The starting design was a helical minibinder of 91 residues, directed at the UPF0235 protein H0N96_01580 from a Micrarchaeota archaeon.

The target: MILKVRVTPNAKRFEIRFENGLLKARVRAPPEGGRANEELARELSKILGKKAFIVKGLKSREKEVLVAGLSEEEITKKLY

The starting binder: MTLEEIKKEFKRKVKAAIIKFKEGIDDEEAEELADSIFNQGVSFLKGDEEDDDDFDALLGNPEIVQNFFRDFRKDFIEALKEVAEEKKKSQ

Every structure and outcome here came from computational prediction, and nothing was measured at the bench.

The binder's second helix lay across the target's Val55 and Leu58 and reached the target helix bearing Ala41 and Arg42. Its fourth helix covered the target's Phe53, Leu66 and N-terminus. Each variant was built on the best design so far, the template, initially this one. Replacements are always in the binder, and the residues they touch are the target's.

We begin with isoleucine 37 to methionine, glycine 47 to serine and alanine 79 to methionine. Ile37 had rested on Phe53, Gly47 had grazed Arg42, and Ala79 had met Leu66 and Ala68. This variant was a worse predicted binder than the template. Met79 added Phe53 and Val67, but the binder's neighbouring Asp75, Leu80 and Glu82 lost contacts, possibly offsetting that gain.

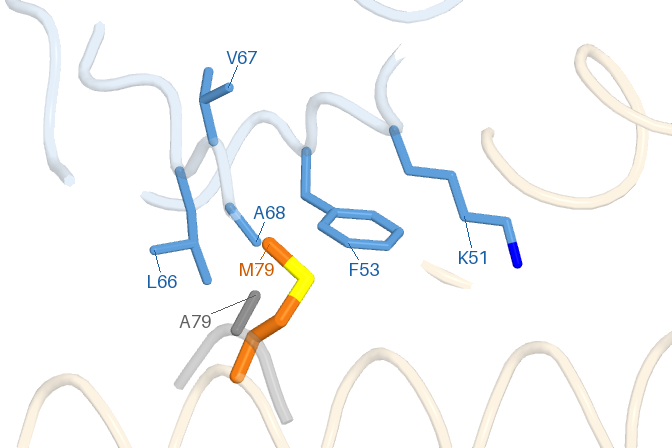
Alanine 79 to methionine near the target's Phe53, Leu66 and Ala68, with the old side chain gray, the new orange and target residues blue. Throughout, dashed lines are the polar contacts of just the one model drawn; a bond that most other predictions lack is treated as absent in the text.

Next came aspartate 48 to tyrosine, alanine 79 to arginine, leucine 80 to phenylalanine and glutamate 82 to lysine. Asp48 had formed salt bridges with Arg42 and Lys46, Ala79 and Leu80 had touched Leu66, and Glu82 had hydrogen-bonded to Gly69's backbone. The replacements decreased predicted affinity. Tyr48 and Lys82 found no lasting partners, and Arg79 brought charge to a nonpolar patch, perhaps an added cost.

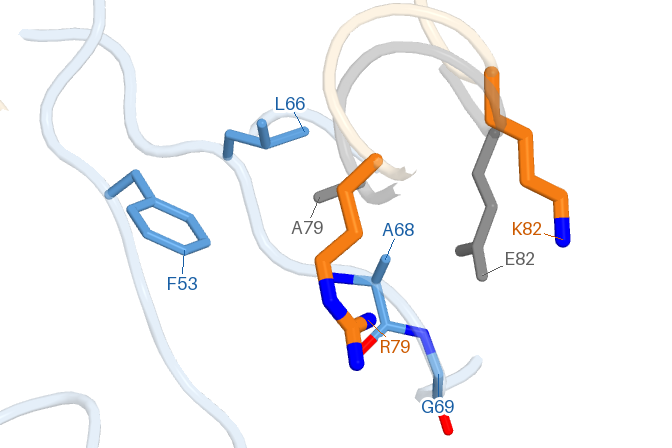
Alanine 79 to arginine and glutamate 82 to lysine, near the target's Leu66, Ala68 and Gly69.

Another variant carried glutamate 32 to tyrosine, asparagine 39 to histidine and aspartate 48 to tryptophan. Glu32 had brushed Leu58 and Lys59, Asn39 had brushed Glu38, and Asp48 had held its salt bridges. It roughly matched the template in predicted binding. Tyr32 settled against Leu58 and Lys59 while Trp48 disengaged, so the bridges were apparently dispensable or compensated for.

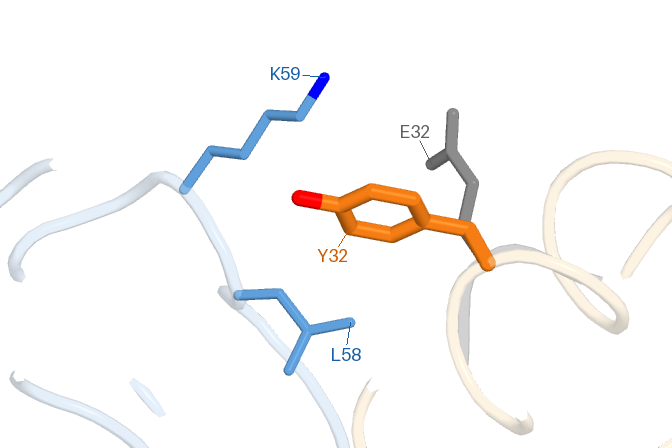
Glutamate 32 to tyrosine beside the target's Leu58 and Lys59.

Then came glutamate 32 to aspartate, phenylalanine 76 to serine, valine 83 to alanine and glutamate 86 to glutamine. Phe76 had covered Phe53, Val55 and Leu66, Val83 had met Met1, Ile2 and Leu66, and both glutamates had been peripheral. The set was a predicted loss for binding. Ser76 kept only Phe53 and Ala83 only Ile2, probably leaving hydrophobic surface poorly covered.

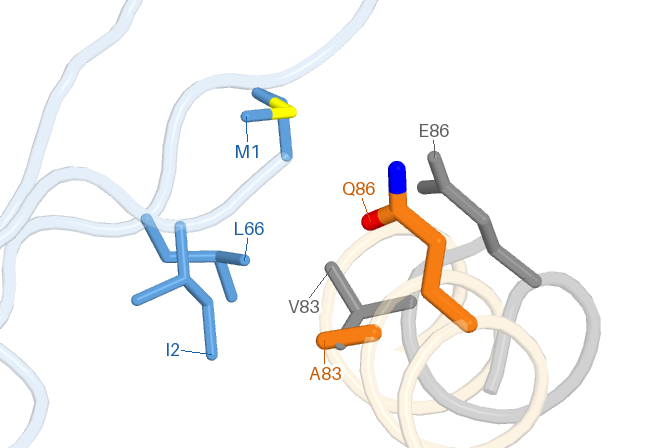
Valine 83 to alanine and glutamate 86 to glutamine, near the target's Met1, Ile2 and Leu66.

The next variant combined glutamine 40 to arginine, serine 43 to threonine, glutamate 82 to phenylalanine and glutamate 86 to alanine. Gln40 had hydrogen-bonded to Ile54's backbone, Ser43 to Arg42 and Glu82 to Gly69's backbone, while Glu86 had skimmed Met1. It was by far the weaker predicted binder. No reliable pose emerged, so contacts could not explain why.

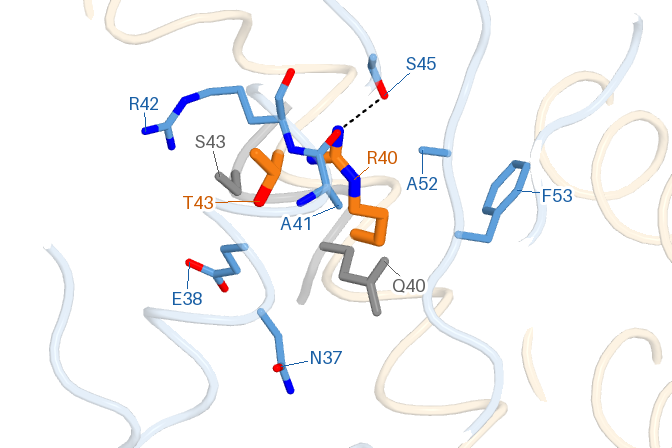
Glutamine 40 to arginine and serine 43 to threonine, with the target's Glu38, Ala41 and Arg42.

We turn to glutamine 40 to asparagine, serine 43 to proline, aspartate 48 to serine and alanine 79 to glycine. The originals had engaged Ile54, Arg42, Lys46 and Leu66, respectively, among other partners. The variant was predicted to bind far worse. All these contacts faded. The shorter Asn40 presumably could not reach Ile54's backbone, and proline and glycine both tend to destabilize helices.

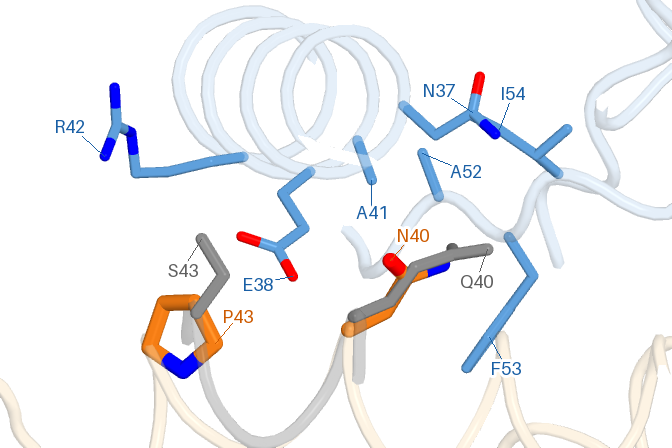
Glutamine 40 to asparagine and serine 43 to proline, near the target's Glu38, Arg42 and Ile54.

Next were asparagine 39 to leucine, phenylalanine 44 to methionine, leucine 80 to valine and glutamate 82 to asparagine. Asn39 had grazed Glu38, Phe44 had lain against Ala41, Arg42 and Ser45, Leu80 against Leu66, and Glu82 against Ala68. Predicted affinity was essentially unchanged. Leu39 leaned on Glu38 and Met44 exchanged Ser45 for Lys51, while Val80 and Asn82 drew away. Position 44 apparently needed no aromatic ring.

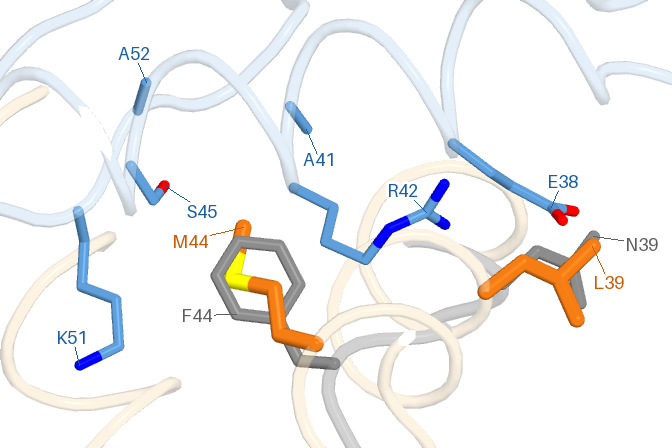
Phenylalanine 44 to methionine and asparagine 39 to leucine, facing the target's Glu38, Ala41 and Lys51.

Asparagine 39 to leucine returned with phenylalanine 44 to isoleucine, alanine 79 to leucine and leucine 80 to phenylalanine. The first pair had faced the target's helix, the second its Leu66. This binder was about level with the template in the predictions. Ile44 retained Ala41 and Ser45, and Leu79 added Phe53 and Val67, but the binder's Phe76 lost Leu66. Extra bulk seemed merely to redistribute the packing.

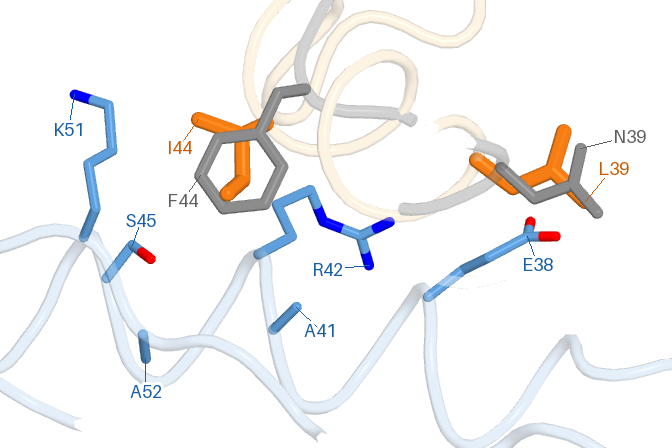
Phenylalanine 44 to isoleucine and asparagine 39 to leucine, near the target's Glu38, Ala41 and Ser45.

Another set was glutamate 32 to leucine, isoleucine 37 to asparagine, phenylalanine 72 to methionine and valine 83 to tyrosine. Glu32 had skimmed Leu58, Ile37 and Phe72 had shared Phe53, and Val83 had met the N-terminus and Leu66. Together they were a computed loss for binding. Asn37 hydrogen-bonded to Ile54's backbone while the binder's Gln40 lost its bond there, suggesting competition. Tyr83 kept only Ile2.

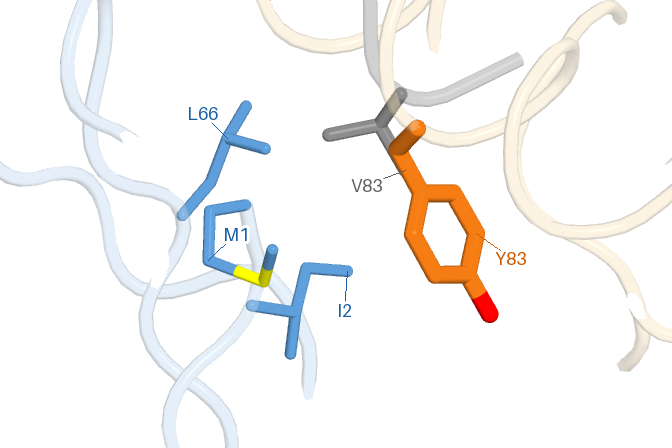
Valine 83 to tyrosine beside the target's Met1, Ile2 and Leu66.

Then came leucine 33 to tyrosine, phenylalanine 44 to aspartate and alanine 79 to phenylalanine. Leu33 had covered Val55 and Leu58, Phe44 had covered Ala41, and Ala79 had sat against Leu66. This variant was expected to bind far more weakly and had no dependable pose. Burying a charge at 44 or crowding in larger rings could have been responsible.

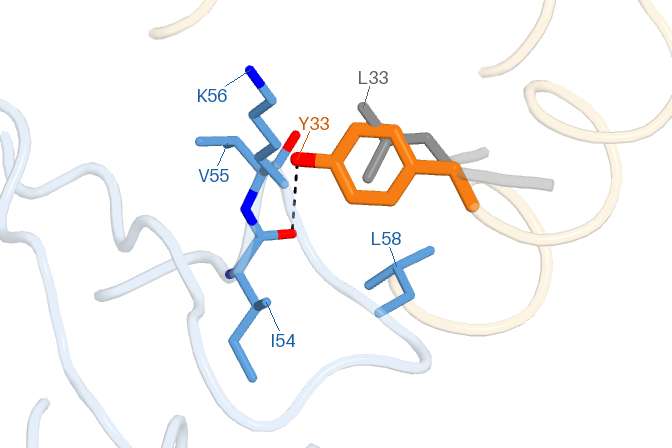
Leucine 33 to tyrosine with the target's Val55 and Leu58.

The following variant carried glutamate 32 to aspartate, asparagine 39 to arginine, phenylalanine 44 to valine and phenylalanine 76 to leucine. Glu32 and Asn39 had made glancing contacts, Phe44 had lain on the target's helix, and Phe76 on Phe53, Val55 and Leu66. It was a better predicted binder and became the template. Arg39 formed a salt bridge with Glu38, Val44 met Ala41 and Lys51, and Leu76 kept Phe53. Complementary charge and smaller hydrophobic groups may have improved the fit, though no replacement was tested alone.

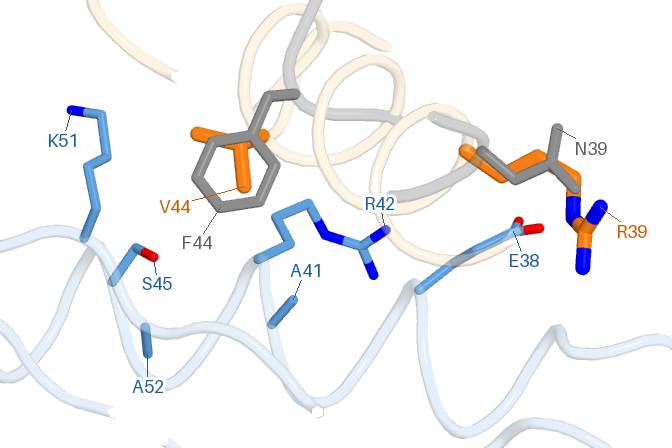
Phenylalanine 44 to valine and asparagine 39 to arginine, near the target's Glu38, Ala41 and Lys51.

Into this template went leucine 33 to tyrosine, serine 36 to asparagine, isoleucine 37 to methionine and aspartate 75 to glutamate. Leu33 and Ser36 had shared Leu58, Ile37 had just reached Phe53, and Asp75 had rested on Lys51. Predicted affinity fell. Tyr33 hydrogen-bonded to Val55's backbone, but the pose shifted, and the binder's Val44, Phe72 and Glu75 left Lys51. The larger side chains perhaps displaced the helices.

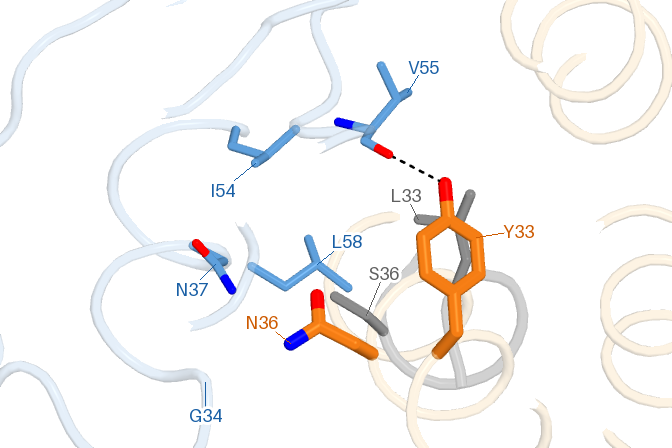
Leucine 33 to tyrosine and serine 36 to asparagine, beside the target's Val55 and Leu58.

Next came valine 44 to isoleucine, aspartate 48 to glutamate, phenylalanine 72 to leucine and leucine 76 to alanine. Val44 had touched Ala41 and Lys51, Asp48 had paired with Lys46, and Phe72 and Leu76 had shared Phe53. The variant underperformed the template in modelled binding. Ile44 left Lys51 and Glu48 lost the salt bridge. Leu72 and Ala76 still reached Phe53, but probably buried it less well.

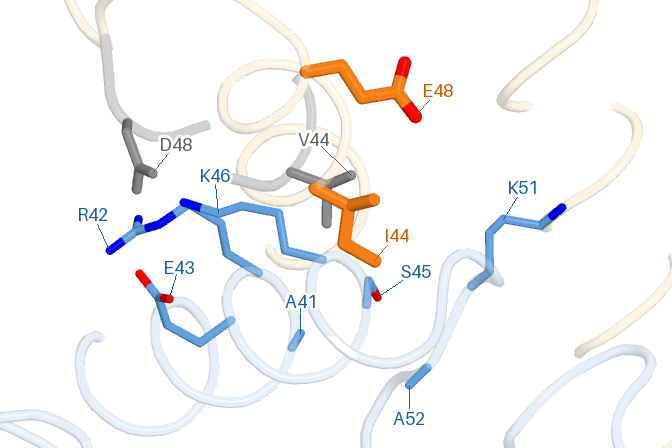
Valine 44 to isoleucine and aspartate 48 to glutamate, near the target's Ala41, Lys46 and Lys51.

We move to serine 43 to alanine, valine 83 to glycine and lysine 87 to arginine. Ser43 had hydrogen-bonded to Arg42 and Glu38's backbone, Val83 had touched Ile2, and Lys87 had lacked a steady partner. These were a predicted gain for binding and were carried forward. Ala43 kept only its packing on Glu38. Arg87 lay against Ile2 and formed a salt bridge with Glu64, possibly using room freed by Gly83.

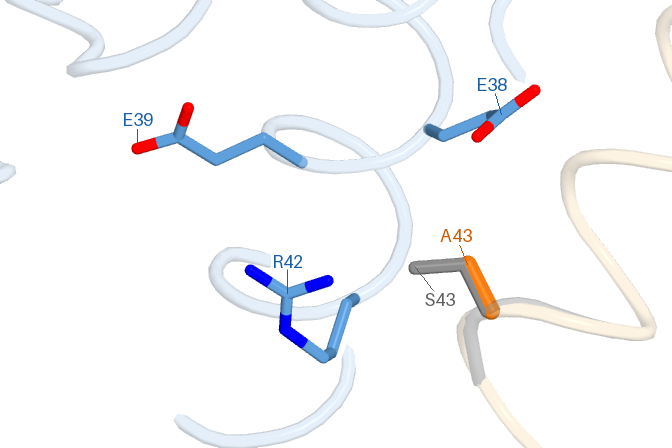
Serine 43 to alanine near the target's Glu38 and Arg42.

Then came glutamine 40 to glutamate, phenylalanine 72 to proline and glutamate 78 to leucine. Gln40 had bonded to Ile54's backbone, Phe72 had covered Lys51 and Phe53, and Glu78 had touched Ala68. This was much the weaker predicted binder, with no trustworthy pose. Glutamate lacks glutamine's side-chain hydrogen-bond donor, and proline may have disrupted the fourth helix; either could have sufficed.

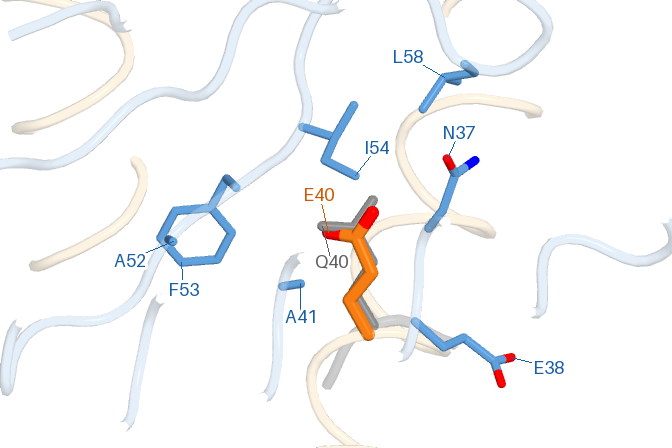
Glutamine 40 to glutamate with the target's Ala41, Phe53 and Ile54.

Another variant combined valine 14 to alanine, lysine 22 to methionine, aspartate 26 to serine and glutamate 86 to glutamine. Val14 and Asp26 had made no steady contact, Lys22 had grazed Val55, and Glu86 had touched Met1 and bonded to Ile2's backbone. It was predicted to bind better and became the template. Gln86 preserved those contacts, and Met22 settled against Lys56, where lysine might have been repelled. Elsewhere, the binder's Ile37 regained Phe53, Phe68 met Lys51, and Gly47's backbone bonded to Arg42.

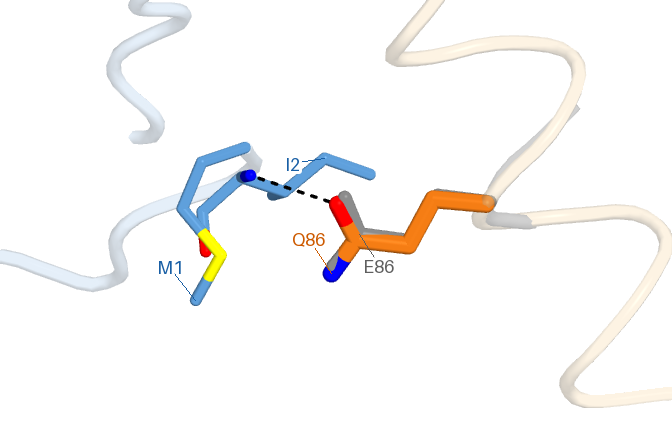
Glutamate 86 to glutamine beside the target's Met1 and Ile2.

That variant was the best overall, with a confidently modelled interface and far better predicted binding than the start.

Its sequence: MTLEEIKKEFKRKAKAAIIKFMEGISDEEAEDLADSIFRQGVAVLKGDEEDDDDFDALLGNPEIVQNFFRDFRKDLIEALKEGAEQRKKSQ

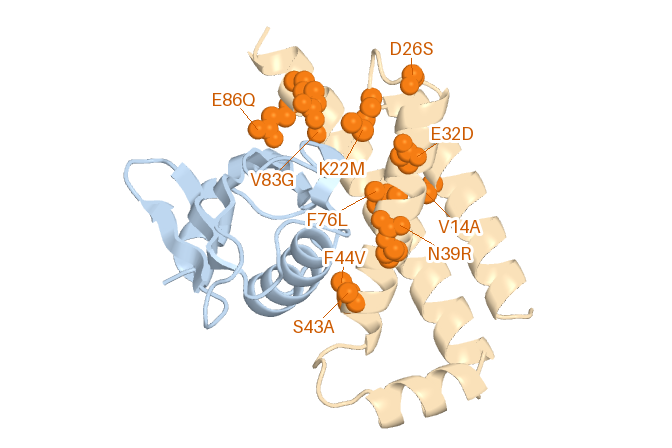
The final complex, target pale blue and binder pale orange, with side chains that differ from the start as orange spheres.

So what did this target want? Since replacements always came in groups, the lessons were inferences. The predictions favored hydrophobic cover for the target's Phe53 from the binder's Ile37, Phe72 and Leu76, with Leu33 on the target's Val55 and Leu58, and a compact nonpolar Val44 on its Ala41. They favored the binder's Gln40 bonding to the target's Ile54 backbone, as every variant replacing that glutamine fared far worse. At the edges they favored the binder's Arg39 near the target's Glu38, Met22 against its Lys56, and Arg87, accompanied by Gly83, paired with its Glu64.

In the binder, they disfavored variants with helical prolines, a charge at 44, tyrosine at 33 or very small residues at 76, and bulk at 79 brought no evident benefit. Added contacts alone did not mean stronger predicted binding, especially when existing ones were lost along the way.